# Side-chain replacements in a minibinder against a globin-sensor protein

The target is a bacterial globin-sensor domain-containing protein.

Target sequence: MGQDIFAQLVRGISIGKLKTYQIYEGFKVRAHLHKVNTEILRKAVPRFWARLEEGDEDFAKDLAQAVLVSHLDMITAVLDFLGIPHENGFFAKDMDAKPYFTEGWESRVIEKFRSVYPEALLLFYINHLRWEVLGATEAYVSVSPGPA

Starting binder sequence: SSAFRRRLRRLRDKNRYRVRILRENIGDFGSMSEEEREDLIDDIETREFVTITLVNFWILRNPGENSEEIEELIEEIMELRQEFKEILEELESQ

Structure prediction before any mutation:
């Protein structure tokens, strides 16, 4: 379960971004920088989860940033759908984005994009926006029944 | 799972302690050098982002685990994160 979800989040991360965000140590193979593919990534997933479960703060930060910047296509699509001004997925320094998040926006994003992007990726970004931008205190709970 | 709850409790307790230490030292903010203030701002911003990030990944790791205790722990953690933001605002208002 978690292995497949995690693989979906990191599948699009390039070798360059892994190096930039210092999550490269998770692969610890001399030639691995040019060999990160789905199979190598699946083998690394248990180590990634172990570091997150240990509360490795630097790893968590680097991985989250790598996931977000590797999925700017999804981010820009979501922000465009919501009508939120941005420059390639990034808010202007002075912009207050809070007024653009109208009631029910989370379910509308899921309904719009669940056939295009992995739901785990959408939920990751939705909660990122809720907590980082909106200052919410609760996690978003998907209303669609998933597998048990 | 019990591991998920334990990790949430540990993060909450750690961040509660961090907030208490910061608030106890709030009177010293005005005497900080610019470099000391910038370093503290960076530290608080990092802890805020890491808090969001760990919880986000742990939720994905534990799908369907939304017991009342888990929901309350997440809410407490995010309330502590808002306290980090309040301290950051005071520090930046210097």
């Amino acid at each position: 379960m978690g292995q497949d979800i995690f693989a979906q989040l990191v599948r699009g991360i390039s070798i360059g971004k892994l190096k930039t965000y210092q999550i490269y140590e998770g692969f610890k193979v001399r030639a691995h920088l040019h060999k990160v593919n789905t199979e190598i990534l699946r083998k690394a997933v248990p180590r990634f989860w172990a570091r997150l479960e240990e509360g490795d703060e630097d790893f968590a930060k680097d991985l989250a940033q790598a996931v977000l910047v590797s999925h700017l296509d999804m981010i820009t699509a979501v922000l465009d759908f919501l009508g939120i001004p941005h420059e390639n997925g990034f808010f202007a320094k002075d912009m207050d984005a809070k007024p653009y998040f109208t009631e029910g926006w989370e379910s509308r994003v899921i309904e719009k994009f669940r056939s295009v992007y992995p739901e785990a990726l959408l939920l990751f970004y939705i909660n990122h926006l809720r907590w980082e931008v909106l200052g919410a205190t609760e996690a978003y709970v998907s209303v669609s029944p998933g597998p048990a | 799972s019990s591991a998920f709850r334990r990790r949430l409790r540990r993060l909450r307790d750690k961040n509660r302690y961090r907030v208490r230490i910061l608030r106890e030292n709030i009177g010293d903010f005005g005497s900080m050098s610019e470099e000391e203030r910038e370093d503290l701002i960076d530290d608080i911003e990092t802890r805020e982002f890491v808090t969001i990030t760990l919880v986000n990944f742990w939720i994905l790791r534990n799908p369907g685990e939304n017991s009342e205790e888990i929901e309350e722990l997440i809410e407490e953690i995010m309330e502590l994160r808002q306290e980090f933001k309040e301290i950051l605002e005071e520090l930046e208002s210097q």

Every structure and every effect on binding described here is computed, not measured.

## Step 1: R81S

Does the R81S variant retain less affinity than the starting design, the first baseline?

Result: No, it is predicted to hold far more, and it becomes the baseline. In the binder's third helix, Arg81 hydrogen-bonds to the backbone of target Trp131, whereas Ser81 makes no lasting contact. Binder Lys85 now bonds to the backbones of target Trp131 and Glu132, suggesting that removing the long arginine lets a better-placed donor reach in.

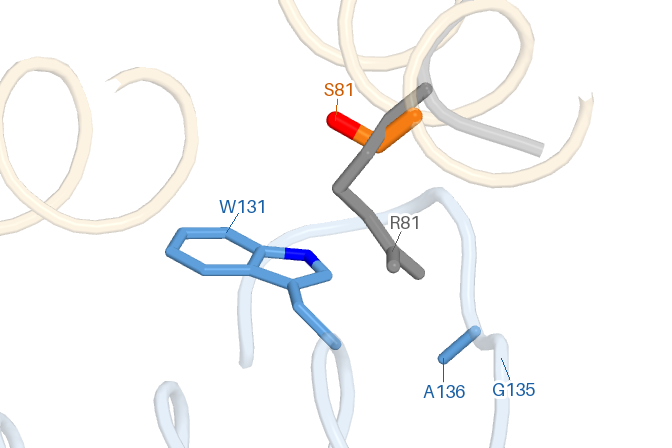
R81S, with the old side chain in gray, the new one in orange, and target Trp131, Gly135 and Ala136 in blue. In every panel, a dashed line is a polar contact in that particular model; only those that persist from model to model count as bonds in the text.

## Step 2: F49Q

Is the F49Q variant expected to keep, gain or lose binding?

Result: It is likely to lose binding, so the baseline stays. Phe49, in the binder's second helix, lies against target Lys61, Ala64 and Gln65, while glutamine only grazes target Glu132. In this baseline, a flexible amide seems a poor substitute for the ring's broad nonpolar face.

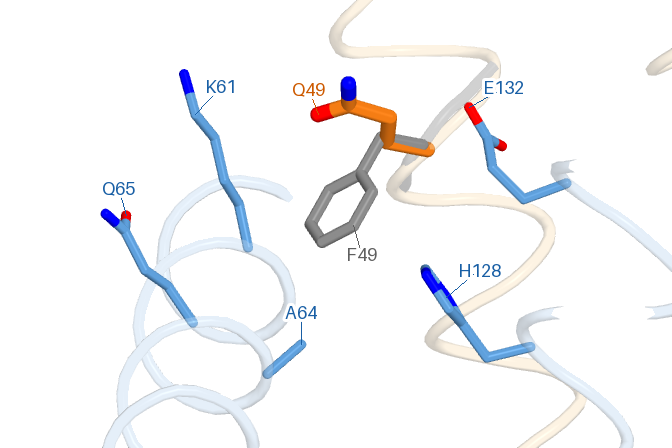
F49Q beside target Lys61, Ala64, Gln65, His128 and Glu132.

## Step 3: L54M

Imagine a binder that differs from the baseline only by L54M. How would its affinity compare?

Result: Predicted affinity is comparable, and the replacement is not kept. Leu54, in the binder's second helix, touches target Ala60. Methionine also reaches target Gly55, and binder Leu60 meets target Ile5, but the added contact brings no evident benefit.

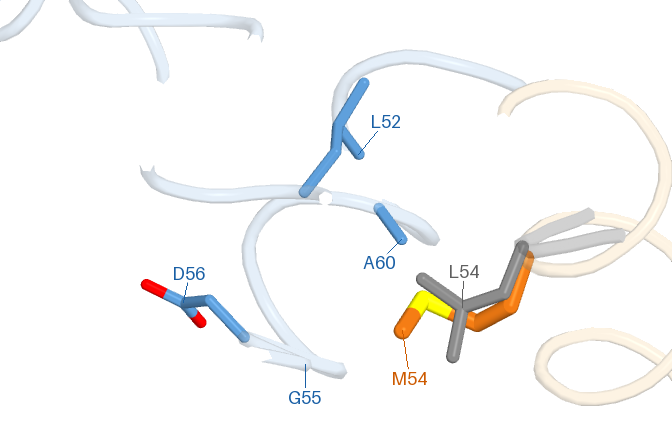
L54M near target Leu52, Gly55 and Ala60.

## Step 4: M78L

Put plainly, does M78L help or harm binding?

Result: Neither, by prediction, so the binder keeps Met78 in its third helix. Both side chains rest on target Trp131 and Thr137, and leucine adds target Glu138. Nearby contacts shuffle, with binder Glu75 leaving the like-charged target Glu138. Either nonpolar side chain appears adequate beside the tryptophan.

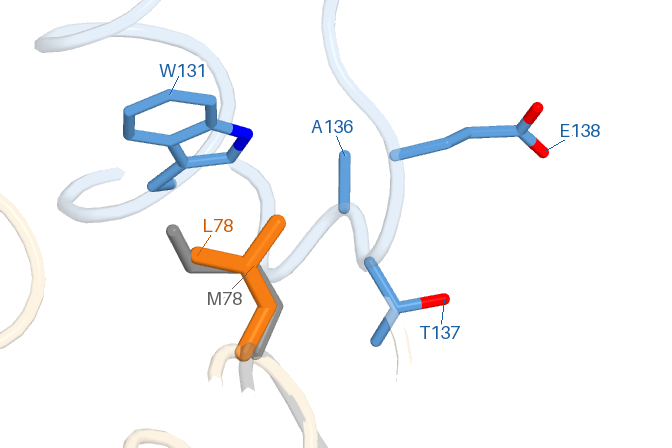
M78L with target Trp131, Thr137 and Glu138.

## Step 5: V50G

Does the V50G variant retain less affinity than the baseline?

Result: No, it is modelled to hold more, and V50G is carried forward. Val50, in the binder's second helix, presses against target Glu57, which glycine merely skims. Binder Arg47 now lies along that glutamate and forms a salt bridge with target Asp58, which binder Thr46 also touches. Some contacts go, including the salt bridge from binder Arg61 to target Glu53. Glycine usually costs a helix stability, but here it may let its neighbours settle against an acidic patch.

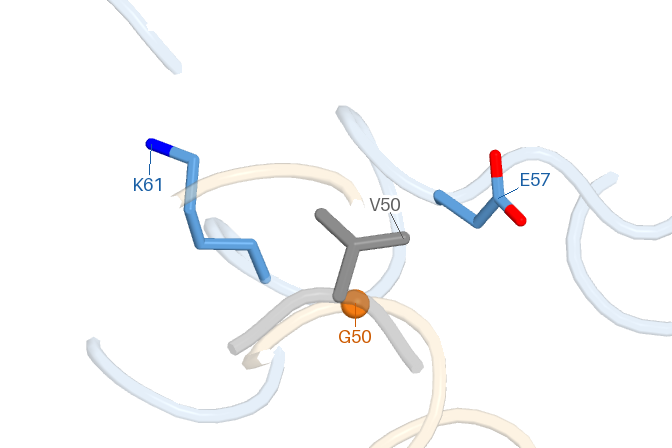
V50G facing target Glu57 and Lys61.

## Step 6: N56T, E71D and M78Q

Should N56T, E71D and M78Q together be expected to keep, gain or lose binding?

Result: A large loss is likely, and none is kept. In the binder's second helix, Asn56 hydrogen-bonds to the backbone of target Phe124 and touches target Trp131. Threonine does neither, though it contacts target Phe124 and Asn127. In the third helix, the shorter Asp71 loses target Ala139, while binder Gln78 puts a polar group by target Trp131 and trades target Thr137 for a bond to the Gly135 backbone. The asparagine's lost bond is a plausible cause, but the effects cannot be separated.

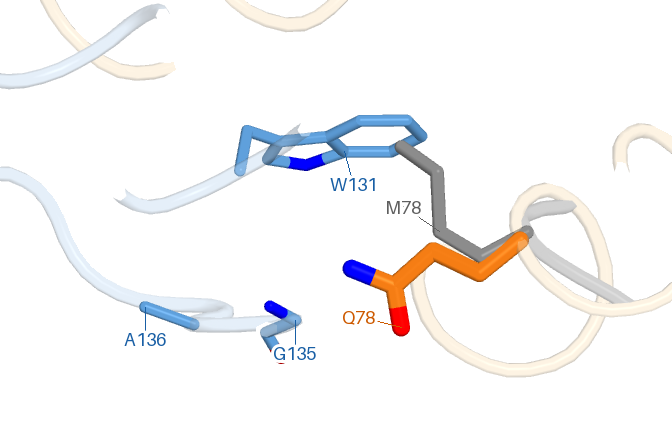
M78Q, with the old binder laid onto the new pose, near target Trp131, Gly135 and Ala136.

## Step 7: L54I, W58F and R61A

Suppose the baseline changes only by L54I, W58F and R61A. How would its affinity compare?

Result: Predicted affinity is higher, and all three second-helix replacements join the baseline. Binder Ile54 keeps leucine's contacts with target Leu52, Gly55, Glu57 and Ala60. Binder Phe58 gives up tryptophan's hydrogen bond to the target Leu52 backbone but nestles against target Trp49, Leu52 and Glu53. Binder Ala61 loses arginine's contact with target Phe6, stays by target Trp49 and makes a backbone-to-backbone hydrogen bond with target Gly2.

Elsewhere, binder Lys14 and Asn56 gain hydrogen bonds to target Gly55 and Asn127, respectively. Smaller side chains may seat the helix better, although no single replacement can take the credit.

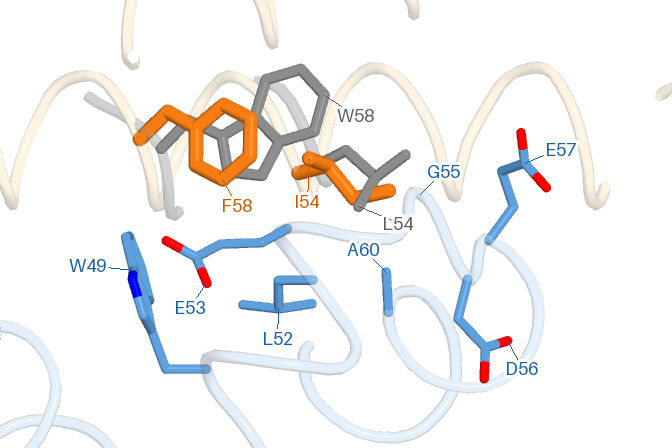
L54I and W58F among target Trp49, Leu52, Glu53, Gly55, Glu57 and Ala60.

## Step 8: Q82E

In plain terms, is Q82E a help or a harm to binding?

Result: Neither is predicted, and the baseline stands. At binder position 82, in the third helix, glutamine and glutamate both lean on target Gly135. They are similar in shape, and the added charge finds no partner on the target.

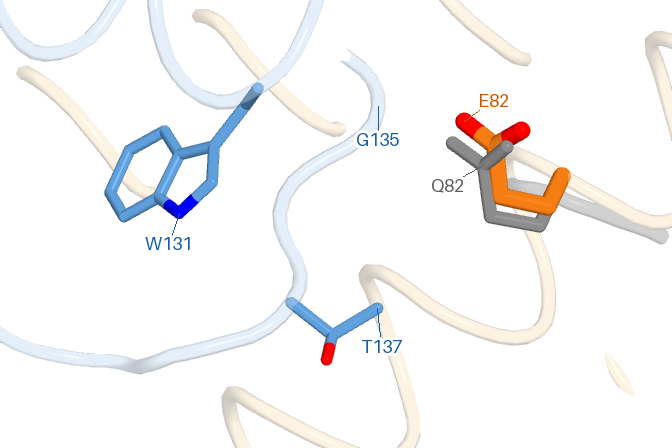
Q82E near target Trp131, Gly135 and Thr137.

## Step 9: I52V

Does the I52V variant retain less affinity than the baseline?

Result: No, its computed affinity is about the same, and the binder keeps Ile52. Valine preserves this second-helix position's contact with target Trp131 and adds target Glu132, so isoleucine's extra carbon seems dispensable.

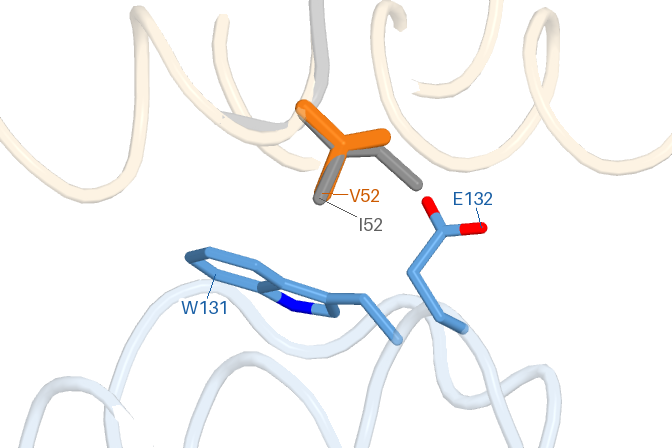
I52V against target Trp131 and Glu132.

## Step 10: F49N

Is F49N expected to keep, gain or lose binding?

Result: It is likely to lose binding and is set aside. Binder Phe49 now spans target Lys61, Ala64, His128 and Glu132, of which asparagine reaches only Lys61. Hydrogen bonds from binder Thr46 to target Lys61 and from binder Asn56 to target Asn127 also disappear. The short polar side chain may support its neighbours less well.

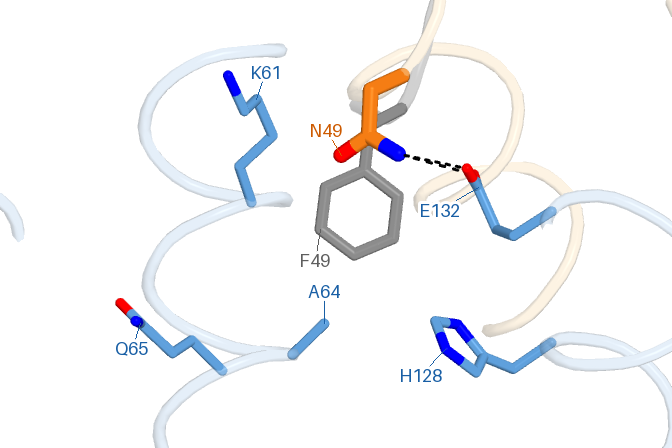
F49N amid target Lys61, Ala64, His128 and Glu132.

## Step 11: N66M

Picture the baseline with N66M as its only change. How would affinity compare?

Result: Modelled affinity is roughly unchanged, and N66M is not adopted. From the loop joining the binder's second and third helices, either side chain touches target Tyr140. Methionine can suit an aromatic neighbour, but any benefit may be offset as binder Glu65 and Lys85 lose hydrogen bonds to target Tyr140 and Trp131, respectively.

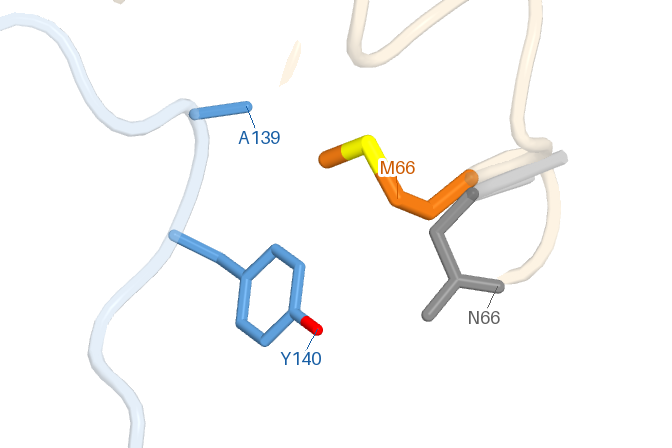
N66M next to target Ala139 and Tyr140.

## Step 12: F49L, V55L and I59E

Simply put, do F49L, V55L and I59E together help or harm binding?

Result: They harm predicted binding greatly, so the baseline stays. All lie in the binder's second helix. Leu49 retains only target Lys61 among the ring's partners, and binder Leu55 touches target Trp131 as valine does. Binder Glu59 still meets target Trp131 and Tyr140, but binder Glu65 and Asn66 let go of that tyrosine. Putting a charge in place of isoleucine against aromatic rings is probably costly, though this step does not isolate it.

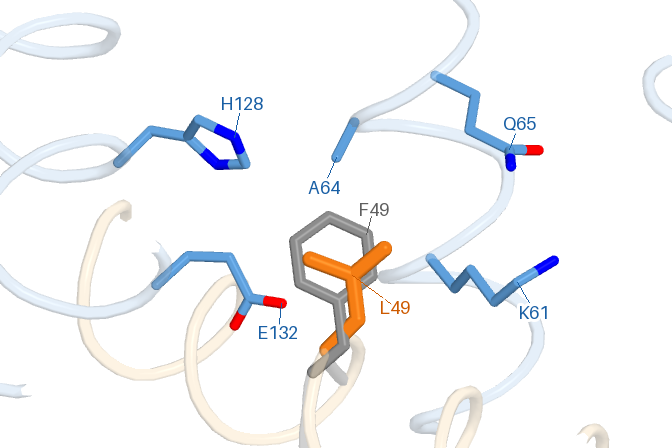
F49L with target Lys61, Ala64, His128 and Glu132.

## Step 13: E71T

Does the E71T variant retain less affinity than the baseline?

Result: No, it is expected to retain about the same, and it is not carried forward. Glu71, in the binder's third helix, rests against target Ala139 and Tyr140, which threonine hardly reaches. A new hydrogen bond from binder Glu75 to the target Ala139 backbone may compensate.

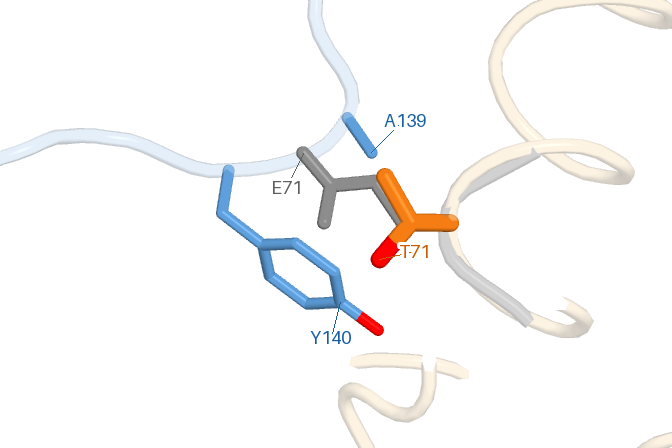
E71T alongside target Ala139 and Tyr140.

## Step 14: F57R, I59L and E75Q

Is a variant with F57R, I59L and E75Q expected to keep, gain or lose binding?

Result: It is likely to lose a great deal and is dropped. In the binder's second helix, Phe57 sits among target Phe6, Leu9, Leu52, Leu63 and Phe124, and binder Ile59 covers target Trp131 and Tyr140. Binder Glu75, in the third helix, touches target Glu138 and Ala139. The variant cannot be placed reliably on the target, so its contacts are unknown. A charged arginine in a nonpolar pocket is the chief suspect, but the other replacements may contribute.

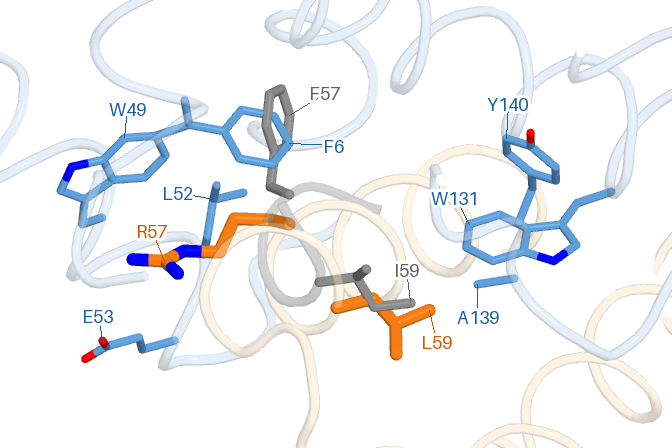
F57R and I59L with target Phe6, Trp49, Leu52, Trp131 and Tyr140.

## Step 15: G50V

Imagine the baseline altered only by G50V. How would its affinity compare?

Result: Predicted affinity is lower, so the binder keeps Gly50. Valine presses on target Glu57 and Lys61, which glycine only brushes, yet binder Lys14, Thr46 and Phe49 lose their respective interactions with target Gly55, Asp58 and His128. Together with step 5, this suggests that valine acts as a wedge, making contacts at its neighbours' expense.

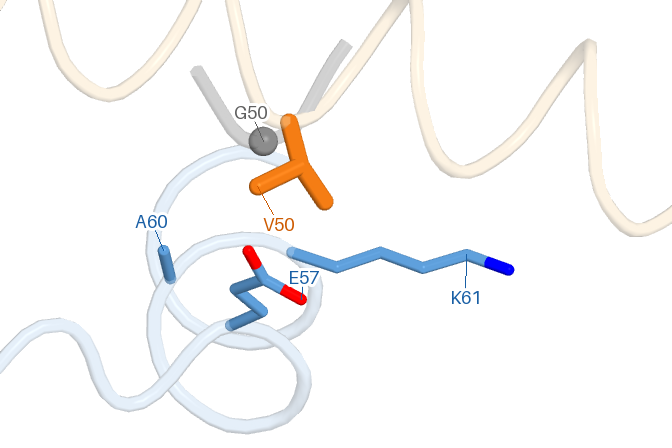
G50V opposite target Glu57, Ala60 and Lys61.

## Step 16: F49Q

Plainly, does F49Q help or harm binding in the current baseline?

Result: Neither, really, in the prediction, and binder Phe49 stays. Glutamine keeps target Lys61 but loses target Ala64, His128 and Glu132, while binder Ile52 picks up that glutamate. The same replacement is unfavorable in step 2, so its cost appears to depend on the surrounding design. The contacts do not clearly explain the difference.

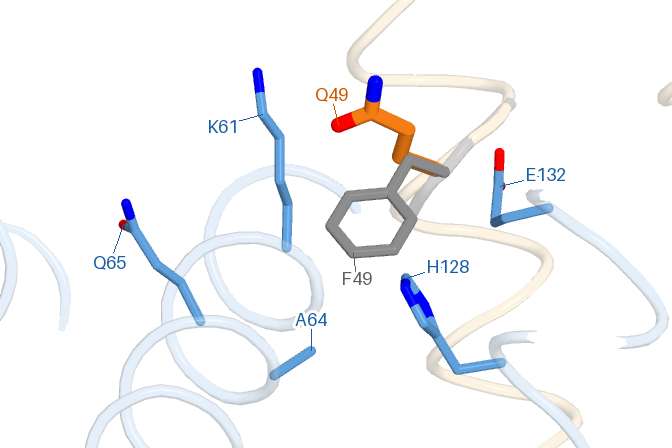
F49Q near target Lys61, Ala64, His128 and Glu132.

## Step 17: I52L

Does the I52L variant retain less affinity than the baseline?

Result: No, it is predicted to retain about as much, and the baseline is unchanged. Leucine meets target Trp131 as isoleucine does, and binder Ile74 gains contact with target Tyr140. As with valine, the exact nonpolar shape seems to matter little here.

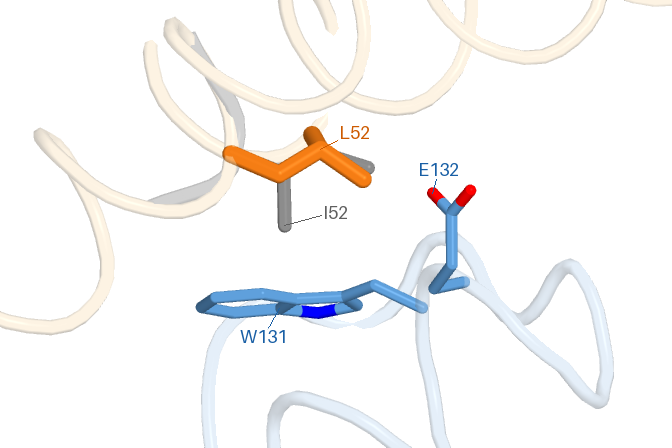
I52L beside target Trp131 and Glu132.

## Step 18: F57W

Would the F57W variant be expected to keep, gain or lose binding?

Result: It is likely to lose binding, so binder Phe57 remains. Tryptophan adds contacts with target Ala60, Ala64 and Val67 and hydrogen-bonds to the Ala60 backbone. However, it no longer reaches target Leu9, and binder Phe49 loses target Ala64. The larger ring probably fits the pocket less well despite touching more of the target.

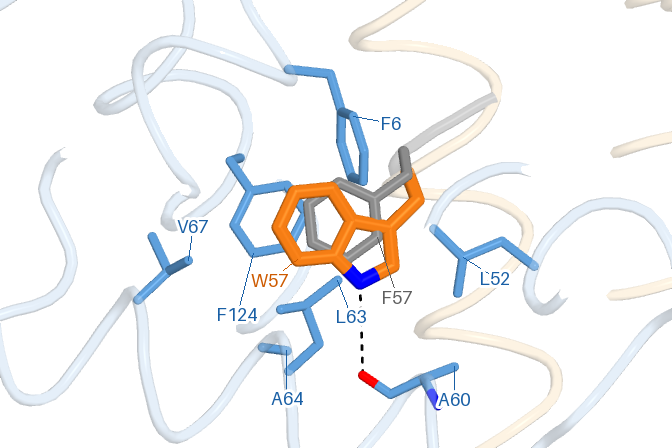
F57W surrounded by target Phe6, Leu52, Ala60, Leu63, Ala64, Val67 and Phe124.

## The final design

The best design is the baseline from step 7, carrying V50G, L54I, W58F, R61A and R81S. It is predicted to bind far better than the start, with a confidently modelled interface.

Final sequence: SSAFRRRLRRLRDKNRYRVRILRENIGDFGSMSEEEREDLIDDIETREFGTITIVNFFILANPGENSEEIEELIEEIMELSQEFKEILEELESQ

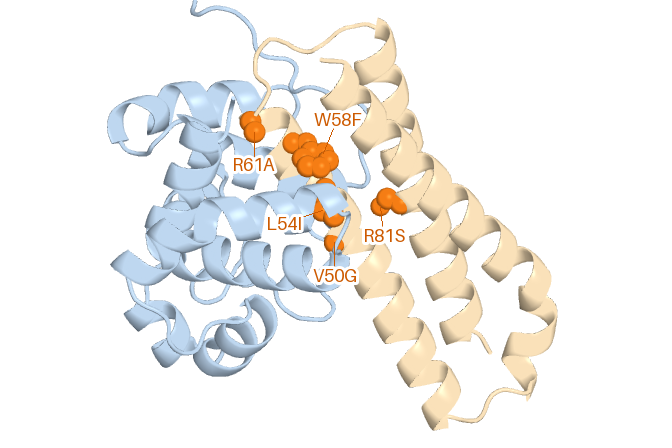
The final complex, with the target in pale blue, the binder in pale orange and side chains that differ from the start as orange spheres.

## What does this target want from a binder?

The predictions favor an interface carried by the binder's second helix. Its Phe57 fills the target's nonpolar pocket, accompanied by binder Ile54, Phe58 and Ala61, which are favored as a set. Nonpolar side chains at binder positions 52, 55, 59 and 78 cover target Trp131, with some freedom of shape at 52 and 78. Binder Asn56 supplies hydrogen bonds to target Phe124 and Asn127.

Small residues are favored at binder positions 50 and 81, apparently letting binder Arg47 engage target Glu57 and Asp58, and binder Lys85 reach the target backbone. Phenylalanine is the safest choice at binder position 49, where glutamine is tolerated only in the later baseline. The single replacements at binder positions 66, 71 and 82 make little predicted difference.

The predictions argue against valine at binder position 50, asparagine at 49 and tryptophan at 57. The largest computed losses come from combinations that include a charge at 57 or 59, or that alter 56 and 78 together, so these are best avoided even though the individual causes remain uncertain.